Mutating a minibinder against a NUDIX domain-containing protein

The target is a NUDIX domain-containing protein from Alphaproteobacteria.

Target sequence: MTLGARGIVENESGEVLLVRHTYTRGLYLPGGGVERGETVMQALIRELAEEAGVRPHSDPEMVGIYSNHRVFRNDHVVLFRIPAGGWRECETDCAGEISEALWVNPLFPPGDATPGTKRRLAEVFAGGPNDGHW

Starting binder sequence: SLSEAEIRELLIELSAAFLPQYEDPEDDDEFELAFDEALYEMKRKGLIRRNRRIPEDERRAIRAEVLRRMA

Computed backbone of the complex, before any changes:
């Protein structure tokens, strides 16, 4: 079984942060895998700092848990929300891995946001469905 | 760590799993997006090195196999 953690980071303009990696074309919510010995929250906080330069002031709010088993057997993703004013900027530690970081309107995400990213943004901001799958 | 054959097989399986999330699975651009998602997942899970590149001829062979399995 594997777990991932991803975060919806909001700014004061109501935008959310998406990231693009140098080795893929799609835009993703910042996050990554939970490593041995980490809690899900620790993994989220580490990945937000590394990929996005975001350090939450308090524990992010858990939105839900989603199965990714249609893609990767026994894989689950936990989604968190970090509201505007609930975080500060910090130095990233992912030079060469992240080609782009974008603030986007979550109601009209870019066309190259991945289908999973689009579904989660629609769920959280537009009342879109949640069937338990990422 | 995974062998080269295991990496190729997993890329085929994951690409095939992502591809139905796109509107036109036979569109080359949409295949590339699904393949990129497969590659992303493998790198994020530490199954291949983050700087690992998949040559274009291998990507084309993987696409052919994905489409063959989905037929």
């Amino acid at each position: 079984m594997t777990l991932g953690a991803r975060g919806i980071v909001e700014n004061e303009s109501g935008e959310v942060l998406l990231v693009r990696h140098t080795y893929t074309r799609g835009l993703y919510l910042p996050g990554g895998g939970v490593e041995r010995g980490e809690t899900v929250m620790q993994a989220l906080i580490r990945e937000l700092a590394e990929e996005a330069g975001v350090r939450p002031h308090s524990d992010p709010e858990m939105v839900g848990i989603y199965s990714n088993h249609r893609v990767f057997r026994n894989d689950h993703v936990v989604l968190f929300r970090i509201p505007a004013g609930g975080w500060r900027e910090c130095e990233t530690d992912c030079a060469g891995e992240i080609s782009e970081a974008l603030w986007v309107n979550p109601l009209f995400p870019p066309g190259d946001a991945t289908p999973g990213t689009k579904r989660r943004l629609a769920e959280v901001f537009a009342g879109g469905p949640n069937d338990g799958h990422w | 760590s995974l062998s080269e054959a295991e990496i190729r097989e997993l890329l085929i399986e994951l690409s095939a799993a992502f591809l139905p999330q796109y509107e036109d699975p036979e569109d080359d651009d949409e295949f590339e997006l699904a393949f990129d998602e497969a590659l992303y997942e493998m790198k994020r899970k530490g199954l291949i090195r983050r700087n690992r590149r998949i040559p274009e001829d291998e990507r084309r062979a993987i696409r052919a196999e994905v489409l063959r399995r989905m037929a």

All structures and binding effects here come from computation, not measurement.

Trial 1. With the starting binder as the baseline, what follows from mutating its lysine 43 to glutamate and leucine 47 to phenylalanine?

Result: The variant comes out far behind in the prediction. Lys43 lies against target Tyr23 and Leu47 against target Phe72. The variant cannot be placed reliably, so the roles of the reversed charge and the larger ring remain unclear.

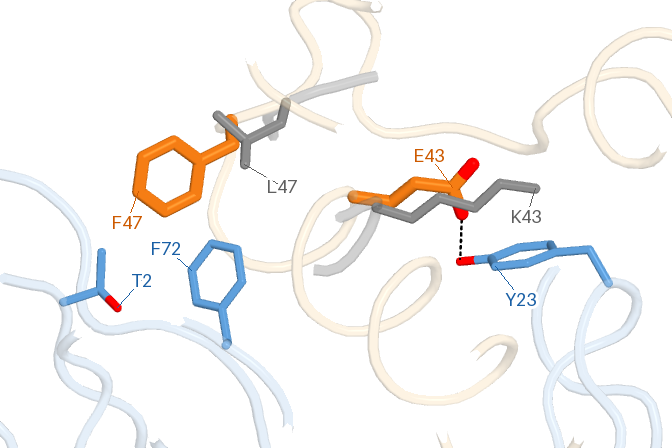
Lysine 43 to glutamate and leucine 47 to phenylalanine near target Tyr23 and Phe72, with old side chains gray, new ones orange and target residues blue. These views use one predicted model apiece and draw its polar contacts as dashes; the text follows the consensus of the predictions, so the two can differ.

Trial 2. What does mutating alanine 38 to valine do?

Result: Predicted binding is about unchanged, and the baseline stays. Ala38 has no steady contact, while valine grazes target Val71 and Phe72. Binder Glu13 gains contacts with target Phe72 and Arg73, but binder Leu14 and Phe18 lose their hydrophobic contacts, perhaps an even trade.

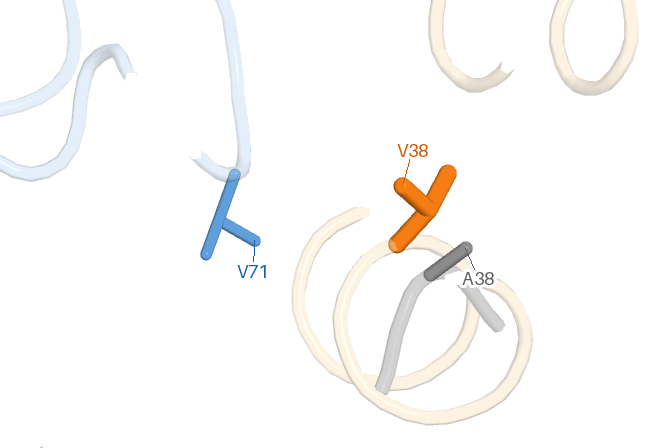
Alanine 38 to valine beside target Val71.

Trial 3. How does the binder fare with leucine 14 to valine, alanine 17 to leucine and arginine 59 to lysine?

Result: It is predicted to bind more weakly. Leu14 and Ala17 both meet target Val71, so resizing them may spoil the fit, while lysine keeps the positive charge that sits near target Arg25. No dependable pose is available to check this.

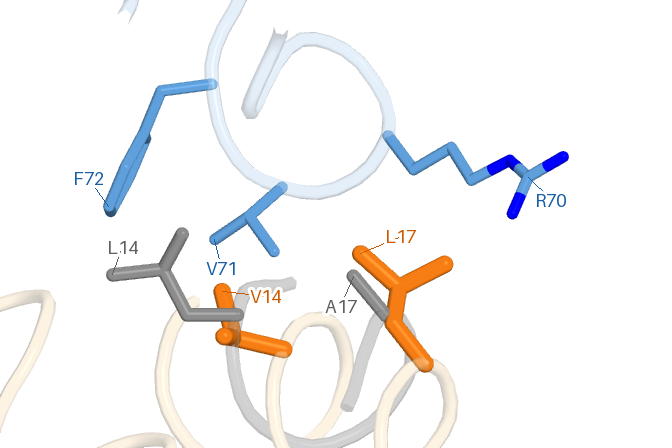
Leucine 14 to valine and alanine 17 to leucine near target Arg70, Val71 and Phe72.

Trial 4. What about leucine 14 to histidine, glutamate 37 to alanine and tyrosine 40 to asparagine?

Result: The predicted effect is strongly negative. In the baseline, Tyr40 hydrogen-bonds to target Arg6 and nestles among target His21, Thr24 and Tyr28, a space asparagine probably cannot fill. However, the new pose is uncertain, and the residues facing target Val71, Phe72 and Thr114 change too.

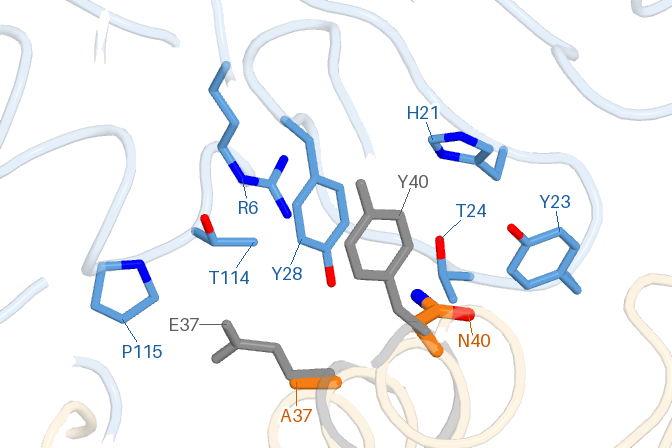
Tyrosine 40 to asparagine and glutamate 37 to alanine, overlaid on the baseline pose near target Arg6, His21, Tyr28 and Thr114.

Trial 5. What happens with leucine 14 to methionine, glutamate 32 to histidine and leucine 39 to isoleucine?

Result: This design is predicted to bind more tightly and becomes the baseline. Flexible, nonpolar Met14 keeps the contacts with target Val71 and Phe72, and position 39 still only brushes target Tyr23. His32 gives up a salt bridge to target Arg25, which binder Leu33 now touches. No single mutation can be credited.

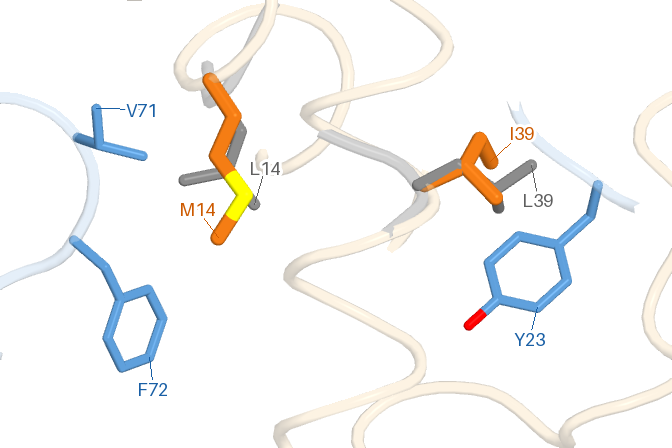
Leucine 14 to methionine and leucine 39 to isoleucine with target Tyr23, Val71 and Phe72.

Trial 6. Where do glutamine 21 to serine and glutamate 37 to asparagine leave the design?

Result: It scores far below the baseline. Gln21 rests on target Pro115 and hydrogen-bonds to target Arg119, while Glu37 meets target Thr114. Shorter side chains may fail to reach these partners, though the variant's placement is unresolved.

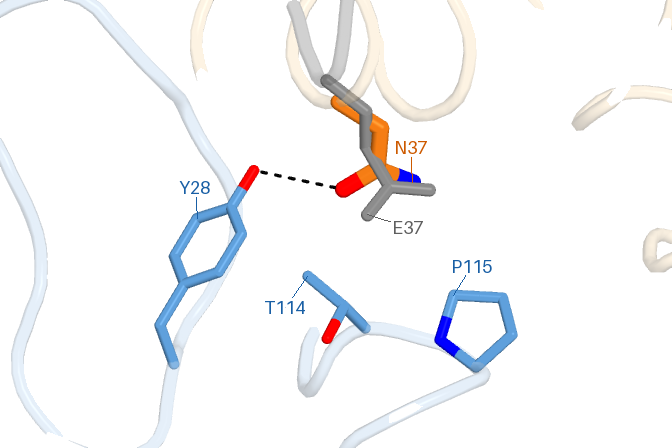
Glutamate 37 to asparagine near target Tyr28, Thr114 and Pro115.

Trial 7. What is the effect of aspartate 36 to leucine with glutamate 37 to valine?

Result: The variant is expected to be a much weaker binder. Asp36 touches target Thr24 and hydrogen-bonds to the backbone of target Arg25, a bond that a leucine side chain cannot make. That is a plausible cost, but position 37 also changes and no trustworthy pose emerges.

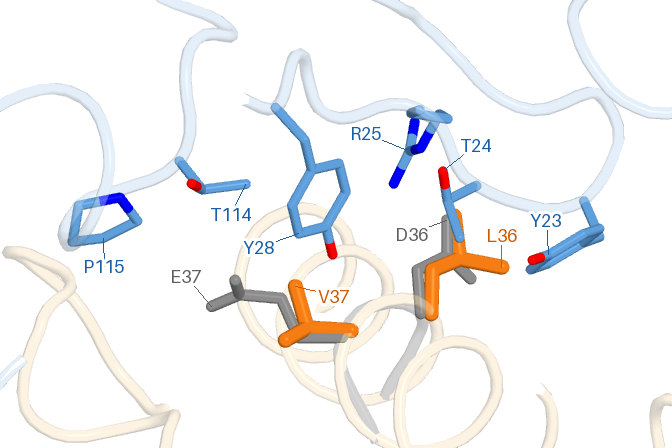
Aspartate 36 to leucine and glutamate 37 to valine, overlaid on the baseline pose near target Thr24, Arg25 and Thr114.

Trial 8. How does methionine 14 to tryptophan compare?

Result: It comes out behind in the prediction. Methionine covers target Val71 and Phe72, whereas tryptophan meets only the latter. Binder Phe18 and Glu41 gain contact with that target ring as binder Leu47 loses it, suggesting that the bulky indole rearranges the patch.

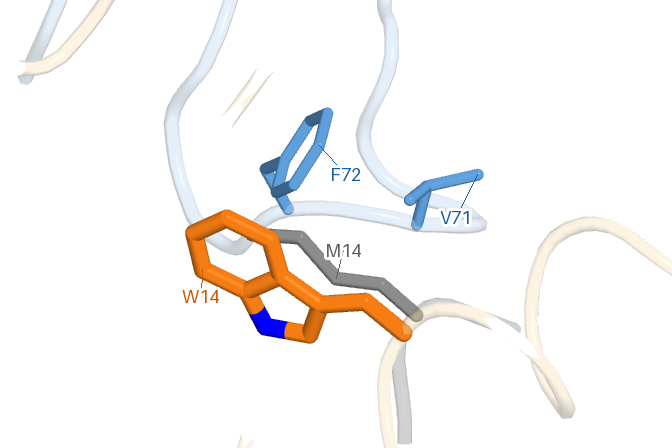
Methionine 14 to tryptophan beside target Val71 and Phe72.

Trial 9. What does glutamate 41 to arginine do?

Result: The predicted effect is large and negative. Glu41 sits near the like-charged target Asp75, so a reversal might seem helpful. The variant has no reliable pose, and the contacts do not explain the loss.

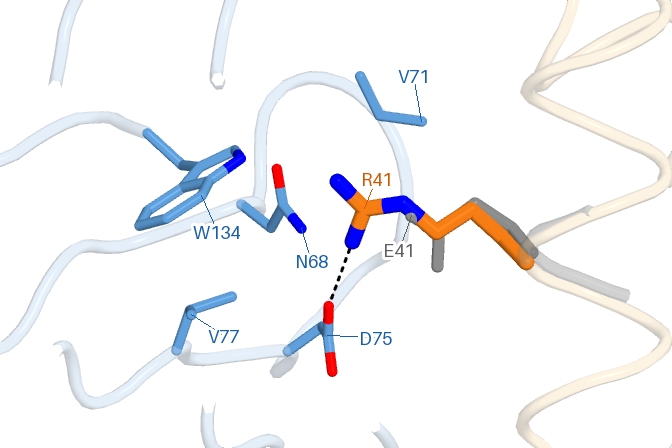
Glutamate 41 to arginine near target Asn68, Val71 and Asp75.

Trial 10. What follows from tyrosine 22 to asparagine?

Result: The design is predicted to bind far more weakly. Tyr22, in a binder loop, lies against target Pro115. Aromatic rings pair well with proline, and asparagine probably forfeits that interaction, although its own position is uncertain.

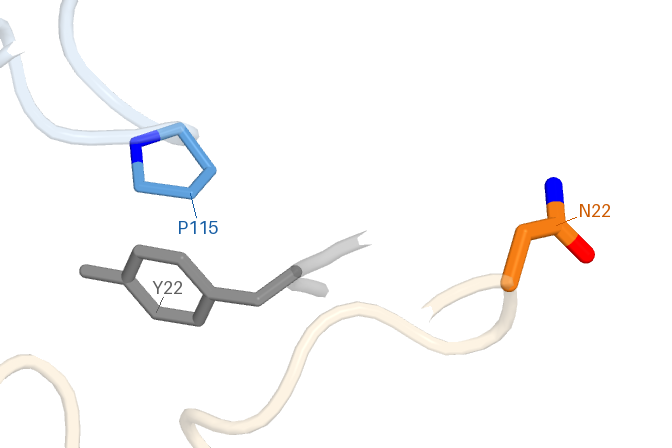
Tyrosine 22 to asparagine, overlaid on the baseline pose beside target Pro115.

Trial 11. How does lysine 43 to valine fare?

Result: It comes out ahead in the prediction and joins the baseline. Both side chains meet target Tyr23, but a compact, uncharged one may suit the ring better. Binder Arg50 now reaches that ring too, while binder Leu33 and Tyr40 lose touch with target Arg25 and Thr24, respectively.

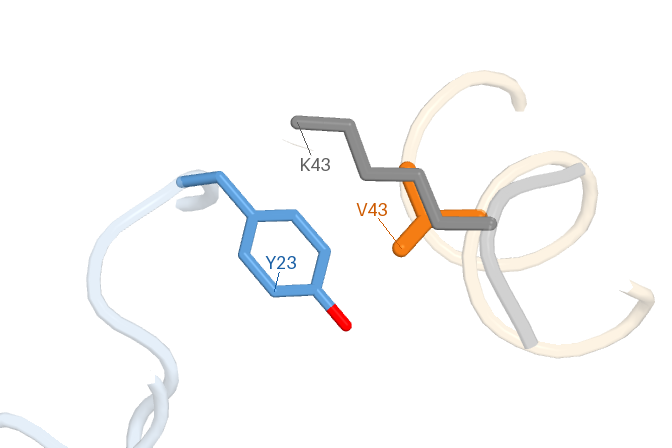
Lysine 43 to valine beside target Tyr23.

Trial 12. What does glutamate 37 to asparagine do alone?

Result: The variant scores below the baseline. Asn37 trades contact with target Thr114 for a hydrogen bond to target Tyr28. The new bond apparently does not make up for glutamate's reach or charge.

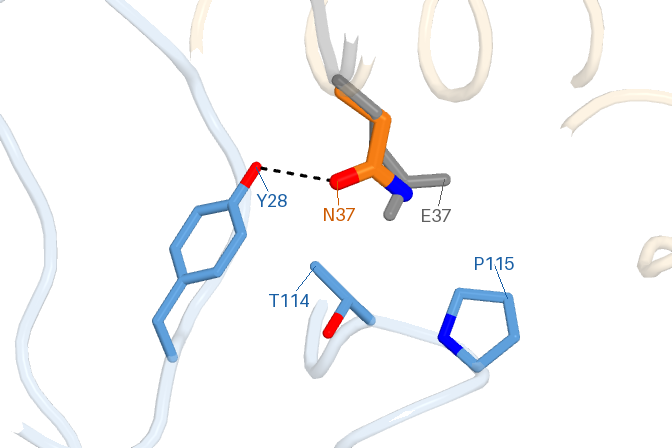
Glutamate 37 to asparagine with target Tyr28, Thr114 and Pro115.

Trial 13. What about glutamine 21 to leucine with lysine 45 to glycine?

Result: A weaker binder is expected. Leu21 keeps the contact with target Pro115 but loses the hydrogen bond to target Arg119. Gly45 loses the salt bridge to target Asp75 and hardly reaches target Phe72. Either mutation could be responsible, and glycine may also loosen the helix.

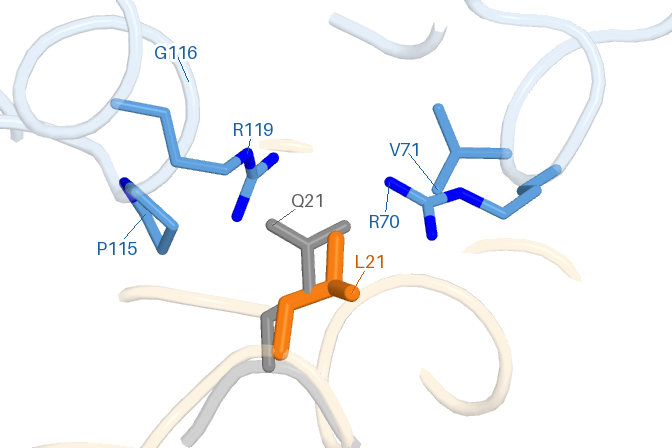
Glutamine 21 to leucine near target Pro115, Gly116 and Arg119.

Trial 14. What happens with glutamate 37 to leucine and glutamate 41 to lysine?

Result: The pair comes out far behind in the prediction. Leu37 meets target Tyr28 and Thr114, and Lys41 forms a salt bridge with target Asp75, so their contacts do not explain the drop. Both variants with a positive residue at 41 fare badly, perhaps because Glu41 balances the binder's own nearby Arg44 and Lys45.

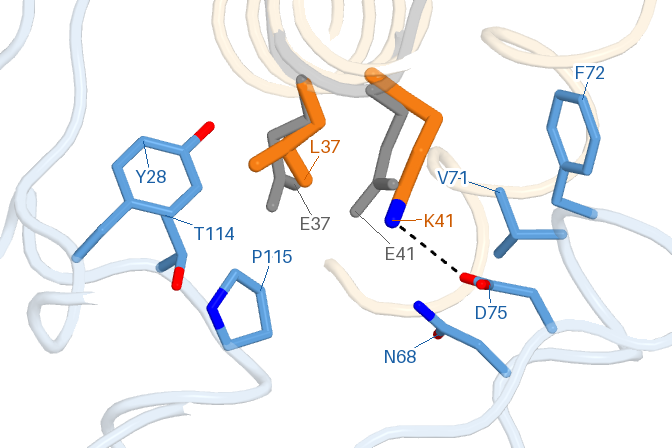
Glutamate 37 to leucine and glutamate 41 to lysine near target Tyr28, Asp75 and Thr114.

Trial 15. What is the effect of phenylalanine 18 to leucine?

Result: It scores about level with the baseline and is not kept. Either residue rests against target Val71, suggesting that a nonpolar side chain serves here without an aromatic ring.

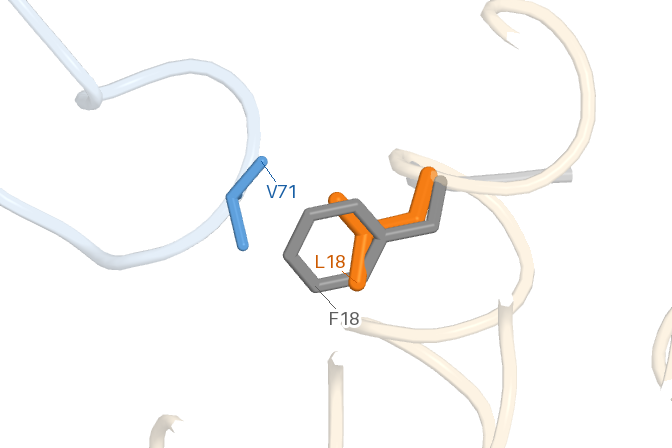
Phenylalanine 18 to leucine beside target Val71.

Trial 16. How do aspartate 36 to serine and leucine 47 to phenylalanine fare together?

Result: The variant is predicted to bind much more weakly. Serine cannot keep Asp36's salt bridge to target Arg25, and Phe47 may crowd target Phe72. The pose is too uncertain to confirm either idea, and the two effects cannot be separated.

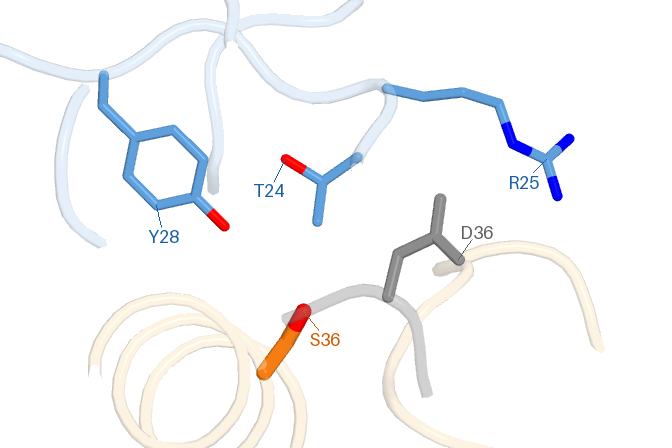
Aspartate 36 to serine, overlaid on the baseline pose near target Thr24, Arg25 and Tyr28.

Trial 17. What follows from glutamate 26 to aspartate and arginine 44 to glutamine?

Result: The predicted effect is positive, and both mutations enter the baseline. Arg44 forms salt bridges with target Glu47 and Glu51 in the starting design, but by now only skims target Gly32. Gln44 instead hydrogen-bonds to target Tyr23. That may explain the gain, since position 26 has no steady contact before or after, but neither mutation is tested alone.

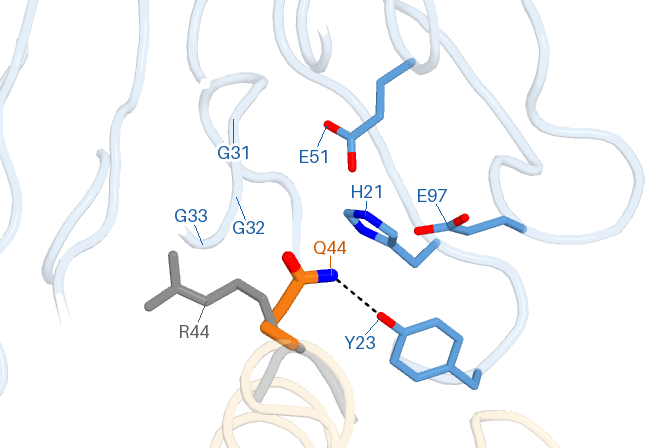
Arginine 44 to glutamine near target Tyr23, Gly32 and Glu51.

Trial 18. What does glutamate 30 to aspartate do?

Result: Predicted binding is about the same, so the baseline stands. The charge is preserved, and neither side chain makes lasting contact with the target.

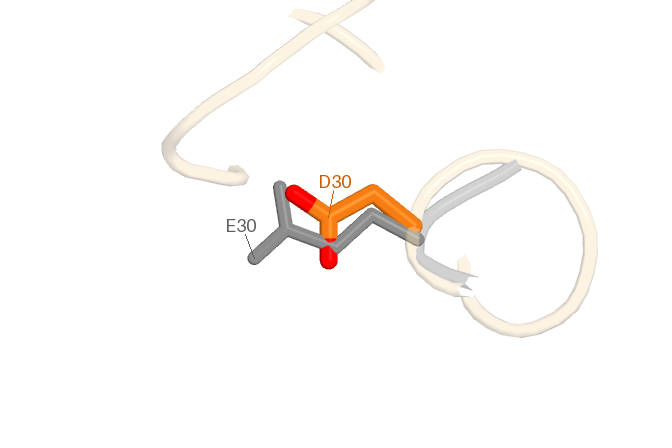
Glutamate 30 to aspartate, with no target residue near enough to draw.

The best design overall comes from trial 17 and is expected to be a far stronger binder than the start. It carries leucine 14 to methionine, glutamate 26 to aspartate, glutamate 32 to histidine, leucine 39 to isoleucine, lysine 43 to valine and arginine 44 to glutamine.

Final binder sequence: SLSEAEIRELLIEMSAAFLPQYEDPDDDDEFHLAFDEAIYEMVQKGLIRRNRRIPEDERRAIRAEVLRRMA

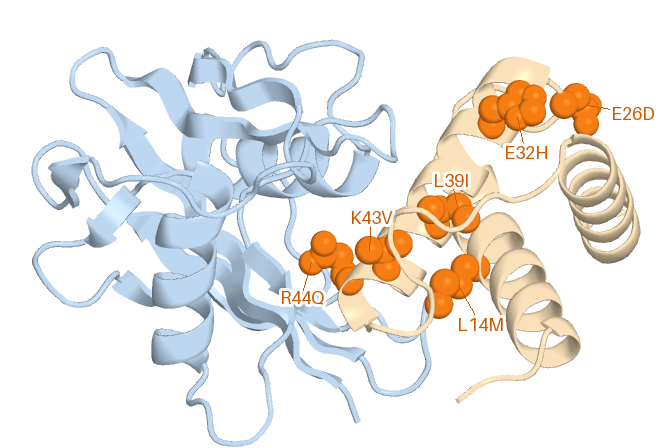
The final complex, with the target pale blue, the binder pale orange and side chains that differ from the start as orange spheres.

Against this target, the predictions favor nonpolar cover for target Val71 and Phe72 from binder positions 14, 17, 18 and 47, with methionine preferred to tryptophan at 14 and either phenylalanine or leucine at 18. They favor binder Tyr22 against target Pro115, Glu37 against target Thr114 and compact Val43 against target Tyr23. On the less direct evidence of combined mutations, they also favor hydrogen-bonding side chains at binder Gln21, Tyr40 and Gln44, and salt bridges from binder Asp36 and Lys45 to target Arg25 and Asp75. They disfavor removing the ring at 22, shortening the polar interface residues or making them nonpolar, and placing a positive charge at 41, even when it forms a modelled salt bridge.